Minibinder substitutions against Filomicrobium endonuclease III

This site on Filomicrobium endonuclease III mixes exposed hydrophobic side chains with acidic and basic ones, spread over helices and loops. A binder has to cover the greasy surface while accommodating charges of both signs. The starting design is a minibinder of 73 residues in two helices.

Target sequence: MQFDLAFMEPNPLVEVHFRLLKAHVRTHGPLGRWITFDPITQMVHAVLDGRTREDISKRAFRKLCGRFTSWDDLRHVSPDAIAYLIQPVTFADNKAAQISAALHRIHYLRGALSLDFLAGYSVEAARAWLEALPGVGPKVSAAVVNFSTLGMPALVVDSHYQRIAKRLGVVASKASDRAVDRSLARLVPGWMTTDDLQHNYFLVKRHGQTVCHHSPNCRVCVLKDLCLFGRRRCDGF

Starting binder: MKLLRYIRDFFDLFRIFFNAYRSIFSSDSSSGDSDDDDDYKKRDLRRLFRRFLKYAAYYLSMILRELRKILRR

In silico complex, binder last:
Amino acid sequence: MQFDLAFMEPNPLVEVHFRLLKAHVRTHGPLGRWITFDPITQMVHAVLDGRTREDISKRAFRKLCGRFTSWDDLRHVSPDAIAYLIQPVTFADNKAAQISAALHRIHYLRGALSLDFLAGYSVEAARAWLEALPGVGPKVSAAVVNFSTLGMPALVVDSHYQRIAKRLGVVASKASDRAVDRSLARLVPGWMTTDDLQHNYFLVKRHGQTVCHHSPNCRVCVLKDLCLFGRRRCDGF
Amino acid sequence: MKLLRYIRDFFDLFRIFFNAYRSIFSSDSSSGDSDDDDDYKKRDLRRLFRRFLKYAAYYLSMILRELRKILRR
Repeated sequence: MQFDLAFMEPNPLVEVHFRLLKAHVRTHGPLGRWITFDPITQMVHAVLDGRTREDISKRAFRKLCGRFTSWDDLRHVSPDAIAYLIQPVTFADNKAAQISAALHRIHYLRGALSLDFLAGYSVEAARAWLEALPGVGPKVSAAVVNFSTLGMPALVVDSHYQRIAKRLGVVASKASDRAVDRSLARLVPGWMTTDDLQHNYFLVKRHGQTVCHHSPNCRVCVLKDLCLFGRRRCDGF
Repeated sequence: MKLLRYIRDFFDLFRIFFNAYRSIFSSDSSSGDSDDDDDYKKRDLRRLFRRFLKYAAYYLSMILRELRKILRR
């Protein structure tokens, strides 16, 4: 029957997304819009943000933006000087080296410090190109293509997302970071836009920070009945 | 049961998107009239309706799938 094939399949990512959206709107109103940066600015921000508290990474990012008029200027600054400027960011020495090496690599490969050429690529190709840069893994590549002026639909998967996806049972509990990224990417329906995926990242991150943290508060979790981990903890009562 | 949950979620869409609609016009109360501001609101409204239609289609599809399961019995 042609009509049976036209129906959408059950999708746990969509259902999780809507549950978190409902909970957010009830208490905080509708989600706002993000300020959009060029791809290089977004890359620097995403590298600084890795495994670092948001307030710390934001201050370091603002310091770099305030000190230098362009990222090309930063390309000429030693990694040690960059590391000093971004303290107390987690792994500052490593991140400084990665930012410096990535900026140099982009300039070397393109003849200019620009990632705008990626707009002509598929999401997969753009991410593959970015992931060849120092310090750019799956989270950073997704953030660059999604949150920048490139505006590509890519799911951004951080440590909160990985923990929640494993607890839900959407991915295997022992899956590698790359396997989690691939499995979740396959769940993204074609009709979810870049904006939907930006909202999804924010909602899942907040849920991981406030409810599904290391000691999860499953009793108040709006995902409880969809969650393998949550059902086991709550069904026993 | 899944059917009742999907029905509830479908009707919750209207509440969610009505609140988003009001937010677009509430932020307008302090600004002057301008063509750029009107174009900005029109883009936001188009995005909102597209998003509403996609979620509505998803949950209607889930409702129909659950009804077909019942009718197979």

All structures and binding effects here are computed estimates that only experiments could confirm. Each round makes one substitution in the template, the best design so far.

Round 1 makes A20F in binder helix 1, where alanine just grazes target Pro30. The substitution is predicted to strengthen binding and enters the template. Phe20 lies against target Leu21, Val25 and Pro30, probably covering a hydrophobic patch that a methyl group leaves open.

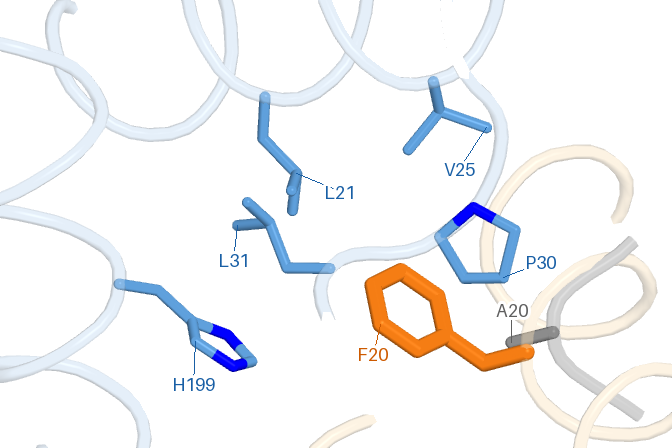
A20F near target Leu21, Val25 and Pro30, with the old side chain gray, the new one orange and target residues blue. Each close-up shows one of several predicted models, with close polar atoms joined by dashes; the description keeps to bonds found in a majority of the models.

Round 2 tries R47K in helix 2, where arginine pairs with target Asp195 but sits near the like charge of target Arg33. The score is about level, so the template stands. Lysine keeps the salt bridge and avoids Arg33, suggesting that the repulsion costs little.

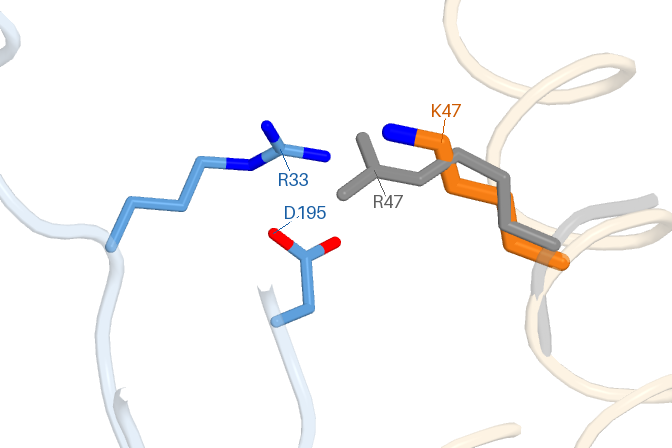
R47K with target Arg33 and Asp195.

In round 3, S61P replaces a helix 2 serine that touches target Leu5 and Met8 and hydrogen-bonds to their backbone. The modelled interface deteriorates sharply, and serine stays. Pro61 makes no lasting contact, and binder Tyr6 also loses target Glu15. Proline cannot donate a hydrogen bond and may distort the helix enough to shift the binder.

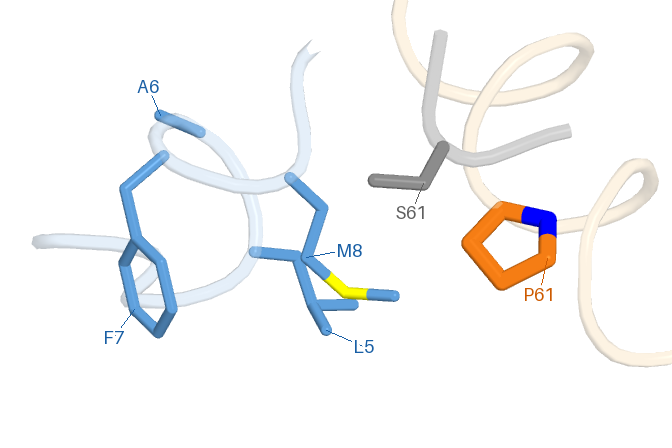
S61P beside target Leu5, Ala6, Phe7 and Met8.

Round 4 makes Y58H in helix 2. The tyrosine rests against target Met8, Asn11, Val14, Glu15 and Trp191, hydrogen-bonding to Glu15 and the Asn11 backbone. The variant scores far below the template and is dropped. It cannot be placed reliably on the target, so its contacts are unknown, but the smaller, more polar imidazole plausibly fills this site poorly.

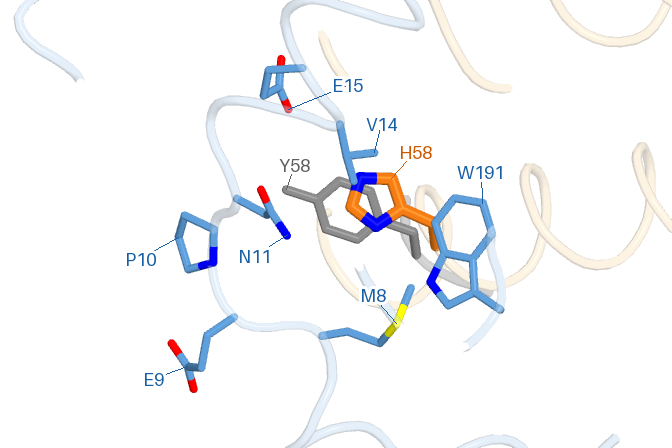
Y58H among target Met8, Asn11, Val14, Glu15 and Trp191.

In round 5, R68K alters an arginine late in helix 2 that brushes target Ala6. The score hardly moves, and arginine is retained. Lysine has no stable partner, as fits a peripheral position. Binder Lys54 also loses a hydrogen bond to the backbone of target Trp191, apparently without cost.

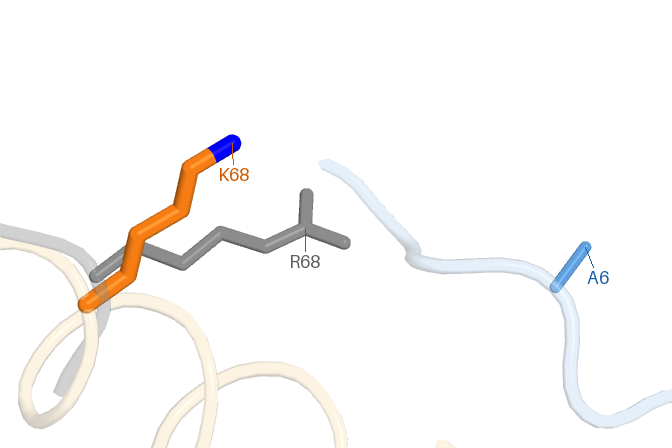
R68K near target Ala6.

Round 6 returns to binder Tyr58 with Y58F, removing the hydroxyl from the ring that sits among target Met8, Asn11, Val14, Glu15 and Trp191. Predicted binding is essentially unchanged, and the template keeps tyrosine. Phenylalanine preserves the packing without the hydrogen bonds. Taken with Y58H, this suggests that the hydrophobic six-membered ring is what matters.

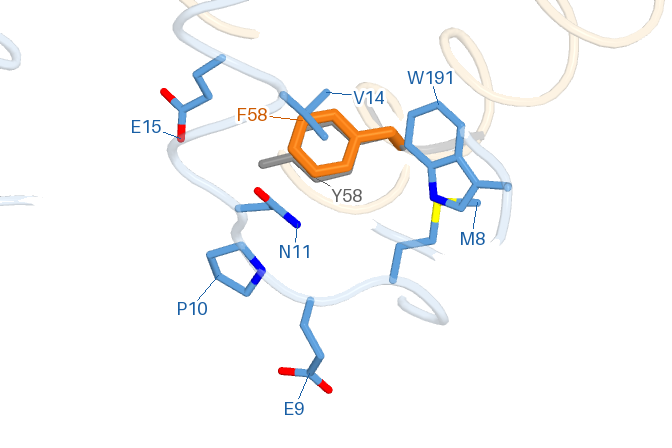
Y58F among target Met8, Asn11, Val14, Glu15 and Trp191.

Round 7 introduces D12E in helix 1, where aspartate touches target Phe18 and forms a salt bridge with target Lys22. The change is predicted to weaken binding and is discarded. Glu12 still touches Lys22 but loses both the bridge and Phe18. The charge is the same, so the extra methylene probably carries the carboxylate out of position.

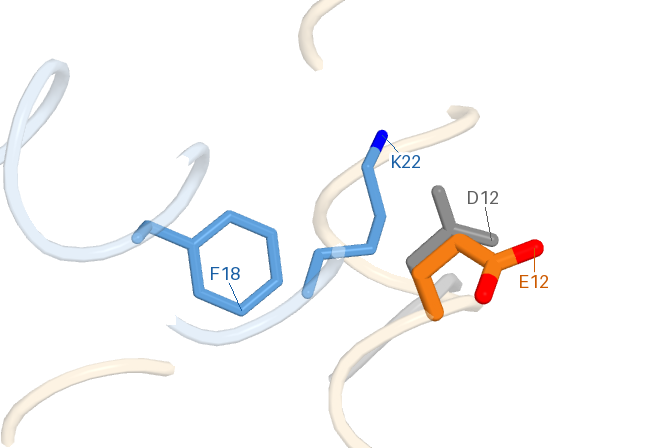
D12E with target Phe18 and Lys22.

In round 8, Y40E replaces a helix 2 tyrosine that leans on target Arg33 and hydrogen-bonds to it. The variant roughly ties with the template and is set aside. Glutamate forms a salt bridge with Arg33, apparently an even trade for the tyrosine's contacts.

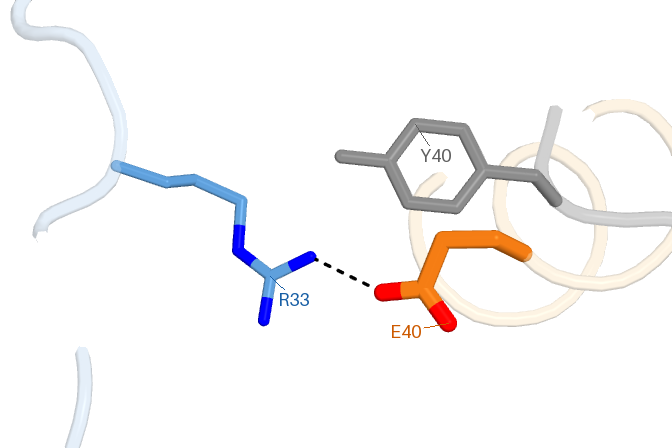
Y40E beside target Arg33.

Round 9 tries A57F in helix 2, where alanine lightly contacts target Leu5 and Met8. It is expected neither to help nor to hurt, and alanine remains. The ring settles against both residues, so added hydrophobic contact does not always pay. The contacts do not explain why.

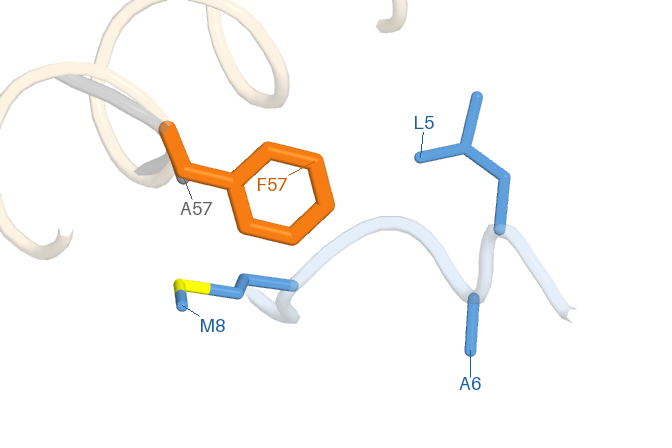
A57F near target Leu5, Ala6 and Met8.

Round 10 makes L64A at a helix 2 leucine with no persistent target contact. The score is similar, leaving the template as it is. Ala64 meets target Ala6, while binder Asp44 loses its salt bridge to target Arg33. These changes may be minor or may offset each other.

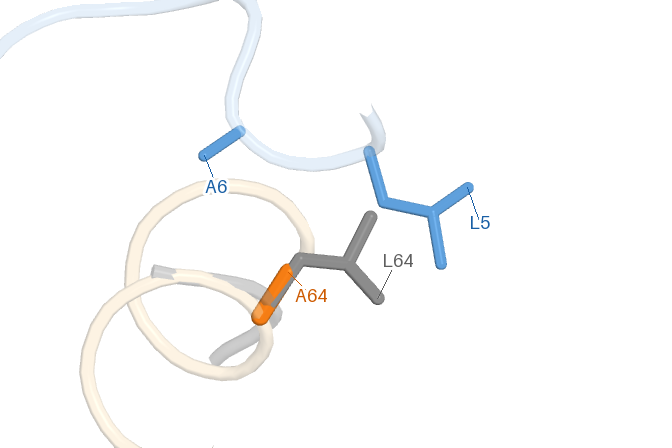
L64A near target Leu5 and Ala6.

In round 11, Y6N replaces a helix 1 tyrosine that lies against target Glu15 and hydrogen-bonds to it. Predicted binding holds steady, and the template is unchanged. Asparagine only skims Glu15, so the tyrosine's interactions seem dispensable.

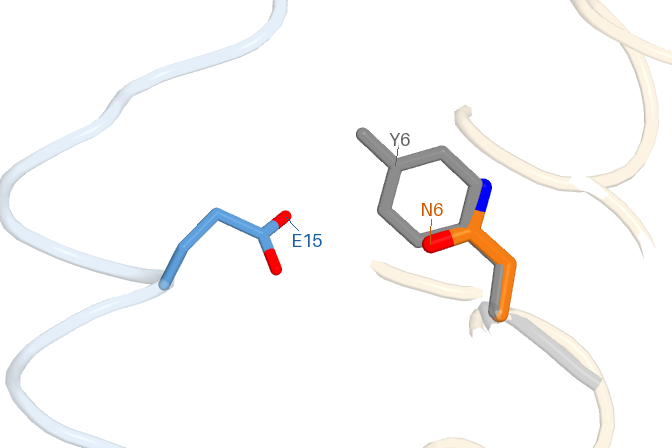
Y6N beside target Glu15.

Round 12 tests R68F, again at the helix 2 arginine that brushes target Ala6. It scores alongside the template and is not adopted. Phe68 and binder Arg65 both come to rest on target Phe7, but this edge of the site may be too exposed to reward the packing.

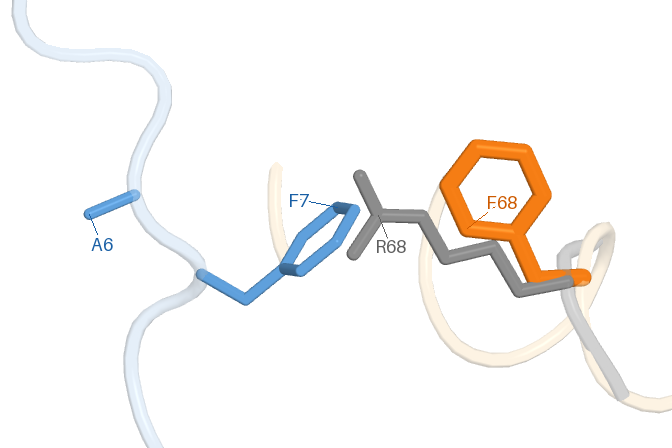
R68F near target Ala6 and Phe7.

Round 13 makes Y55W in helix 2. The tyrosine contacts target His17, Trp191 and Asp196, with hydrogen bonds to His17 and Asp196. The variant is superior by the score and becomes the template, carrying Phe20 with it. Trp55 keeps those neighbors and the Asp196 hydrogen bond, gives up the bond to His17, and reaches target Val14 and Phe18. The larger indole probably fills the space more completely while still offering a donor. Binder Arg51 also gains packing against target Thr193 and Asp195, which may contribute.

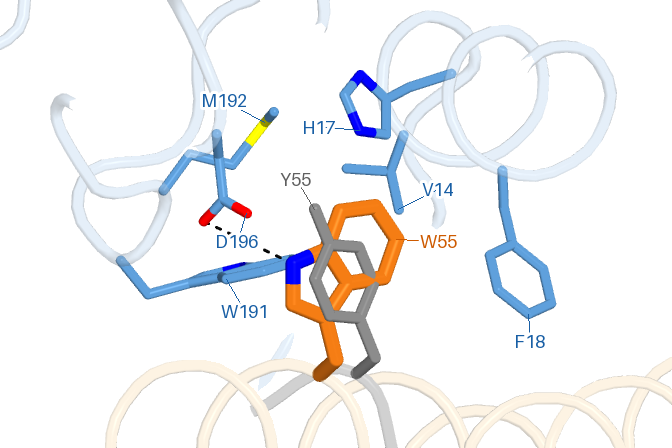
Y55W among target Val14, His17, Phe18, Trp191 and Asp196.

In round 14, R15W replaces a helix 1 arginine in glancing contact with target Lys22. The modelled interface is about as good as before, and arginine stays. Tryptophan lies against target Val25 and Arg26, perhaps too superficially to bury much of its ring.

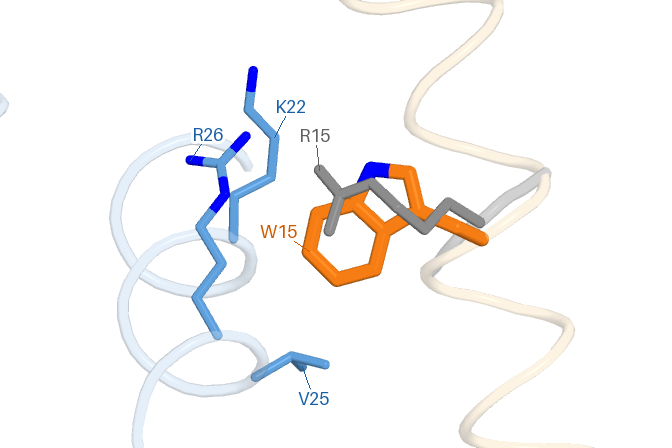
R15W near target Lys22, Val25 and Arg26.

Round 15 repeats R47K on the current template, where the helix 2 arginine pairs with target Asp195. The score is again level, and the substitution is left out. Lysine maintains the salt bridge, so either cation appears to serve.

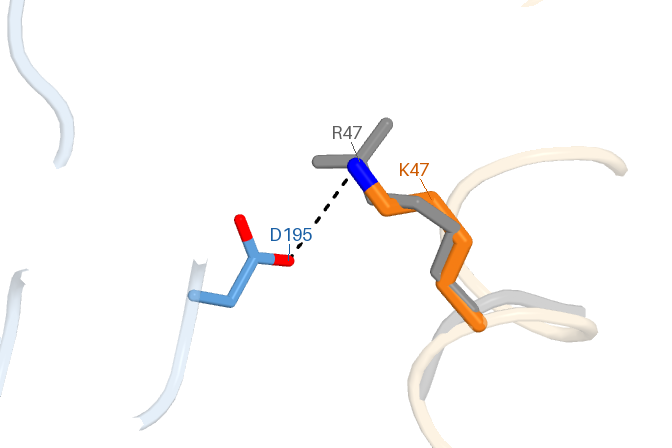
R47K beside target Asp195.

Round 16 tries K54G, removing a helix 2 side chain that rests on target Trp191. Little change in binding is predicted, and the template keeps lysine. Glycine scarcely reaches Trp191, which suggests that this packing adds little, although new contact between binder Arg51 and target Asp196 could compensate.

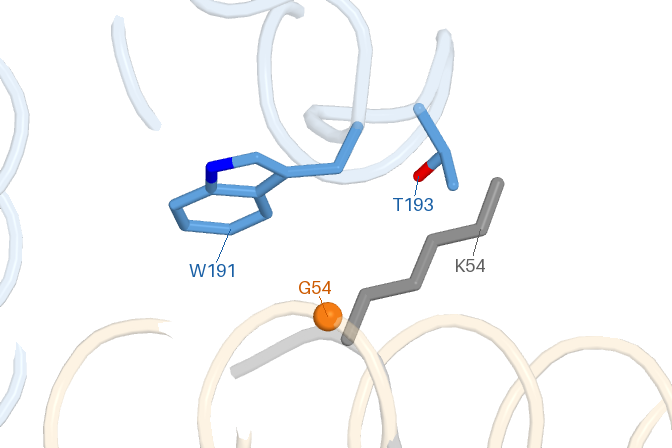
K54G near target Trp191 and Thr193.

In round 17, R72A trims an arginine at the end of helix 2 that has no regular target partner. The variant scores about the same and is not kept. Alanine also stays clear of the target, so the position probably lies outside the interface.

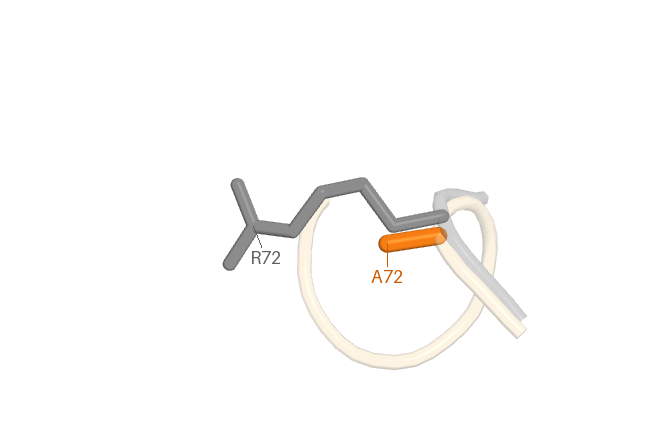
R72A, with no target residue close enough to draw.

Round 18 makes R51L in helix 2. The arginine runs along target Thr193 and Asp195, forms a salt bridge with target Asp196 and hydrogen-bonds to target His199. The substitution is expected to hurt binding greatly and is rejected. Leucine makes only faint contact with Thr193 and Asp196, and likely lacks the reach, charge and donors that this acidic, polar patch calls for.

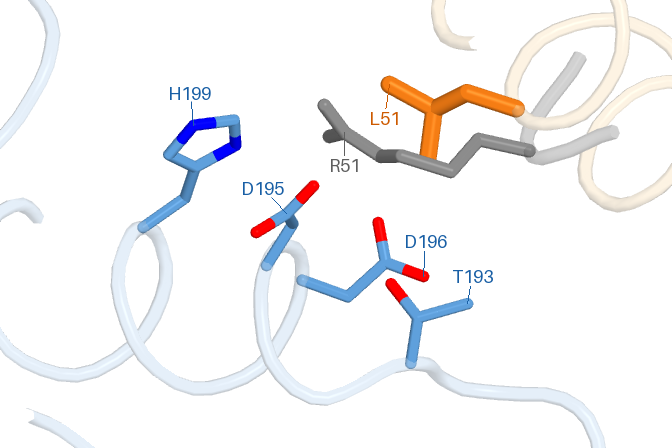
R51L among target Thr193, Asp195, Asp196 and His199.

The best design is the round 13 template, which combines A20F and Y55W. It scores above the starting design, and its interface is predicted with confidence.

Final binder: MKLLRYIRDFFDLFRIFFNFYRSIFSSDSSSGDSDDDDDYKKRDLRRLFRRFLKWAAYYLSMILRELRKILRR

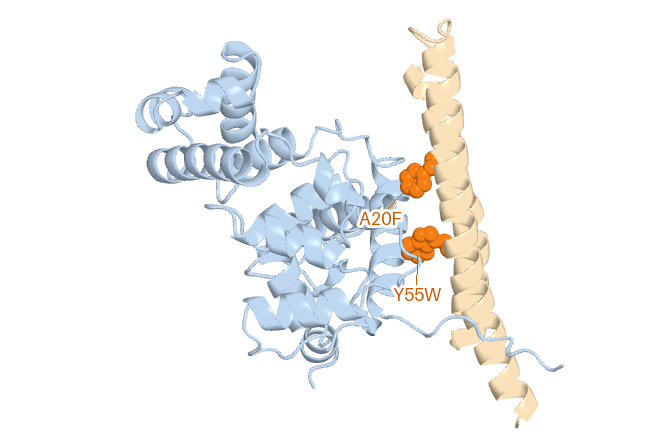
The final complex, with the target pale blue, the binder pale orange and the changed side chains, Phe20 and Trp55, as orange spheres.

The predictions favor aromatic side chains at binder positions 20, 55 and 58. In the final model, Phe20 covers target Leu21, Pro30 and His199, and Trp55 fits among target Val14, His17, Phe18, Trp191 and Asp196. Position 58 takes tyrosine or phenylalanine against target Met8, Val14 and Trp191. Around these rings, the predictions favor well-placed charges: binder Arg51 facing target Asp196, binder Asp12 facing target Lys22, and either arginine or lysine at binder position 47 facing target Asp195.

Extra aromatic bulk at binder positions 15, 57 and 68 brings no predicted gain, and positions 6, 40, 54, 64 and 72 each tolerate the substitution tried. The changes to avoid in the binder are proline in the helix at 61, a small polar ring at 58, an aliphatic replacement for Arg51 and, less severely, a longer acid at 12.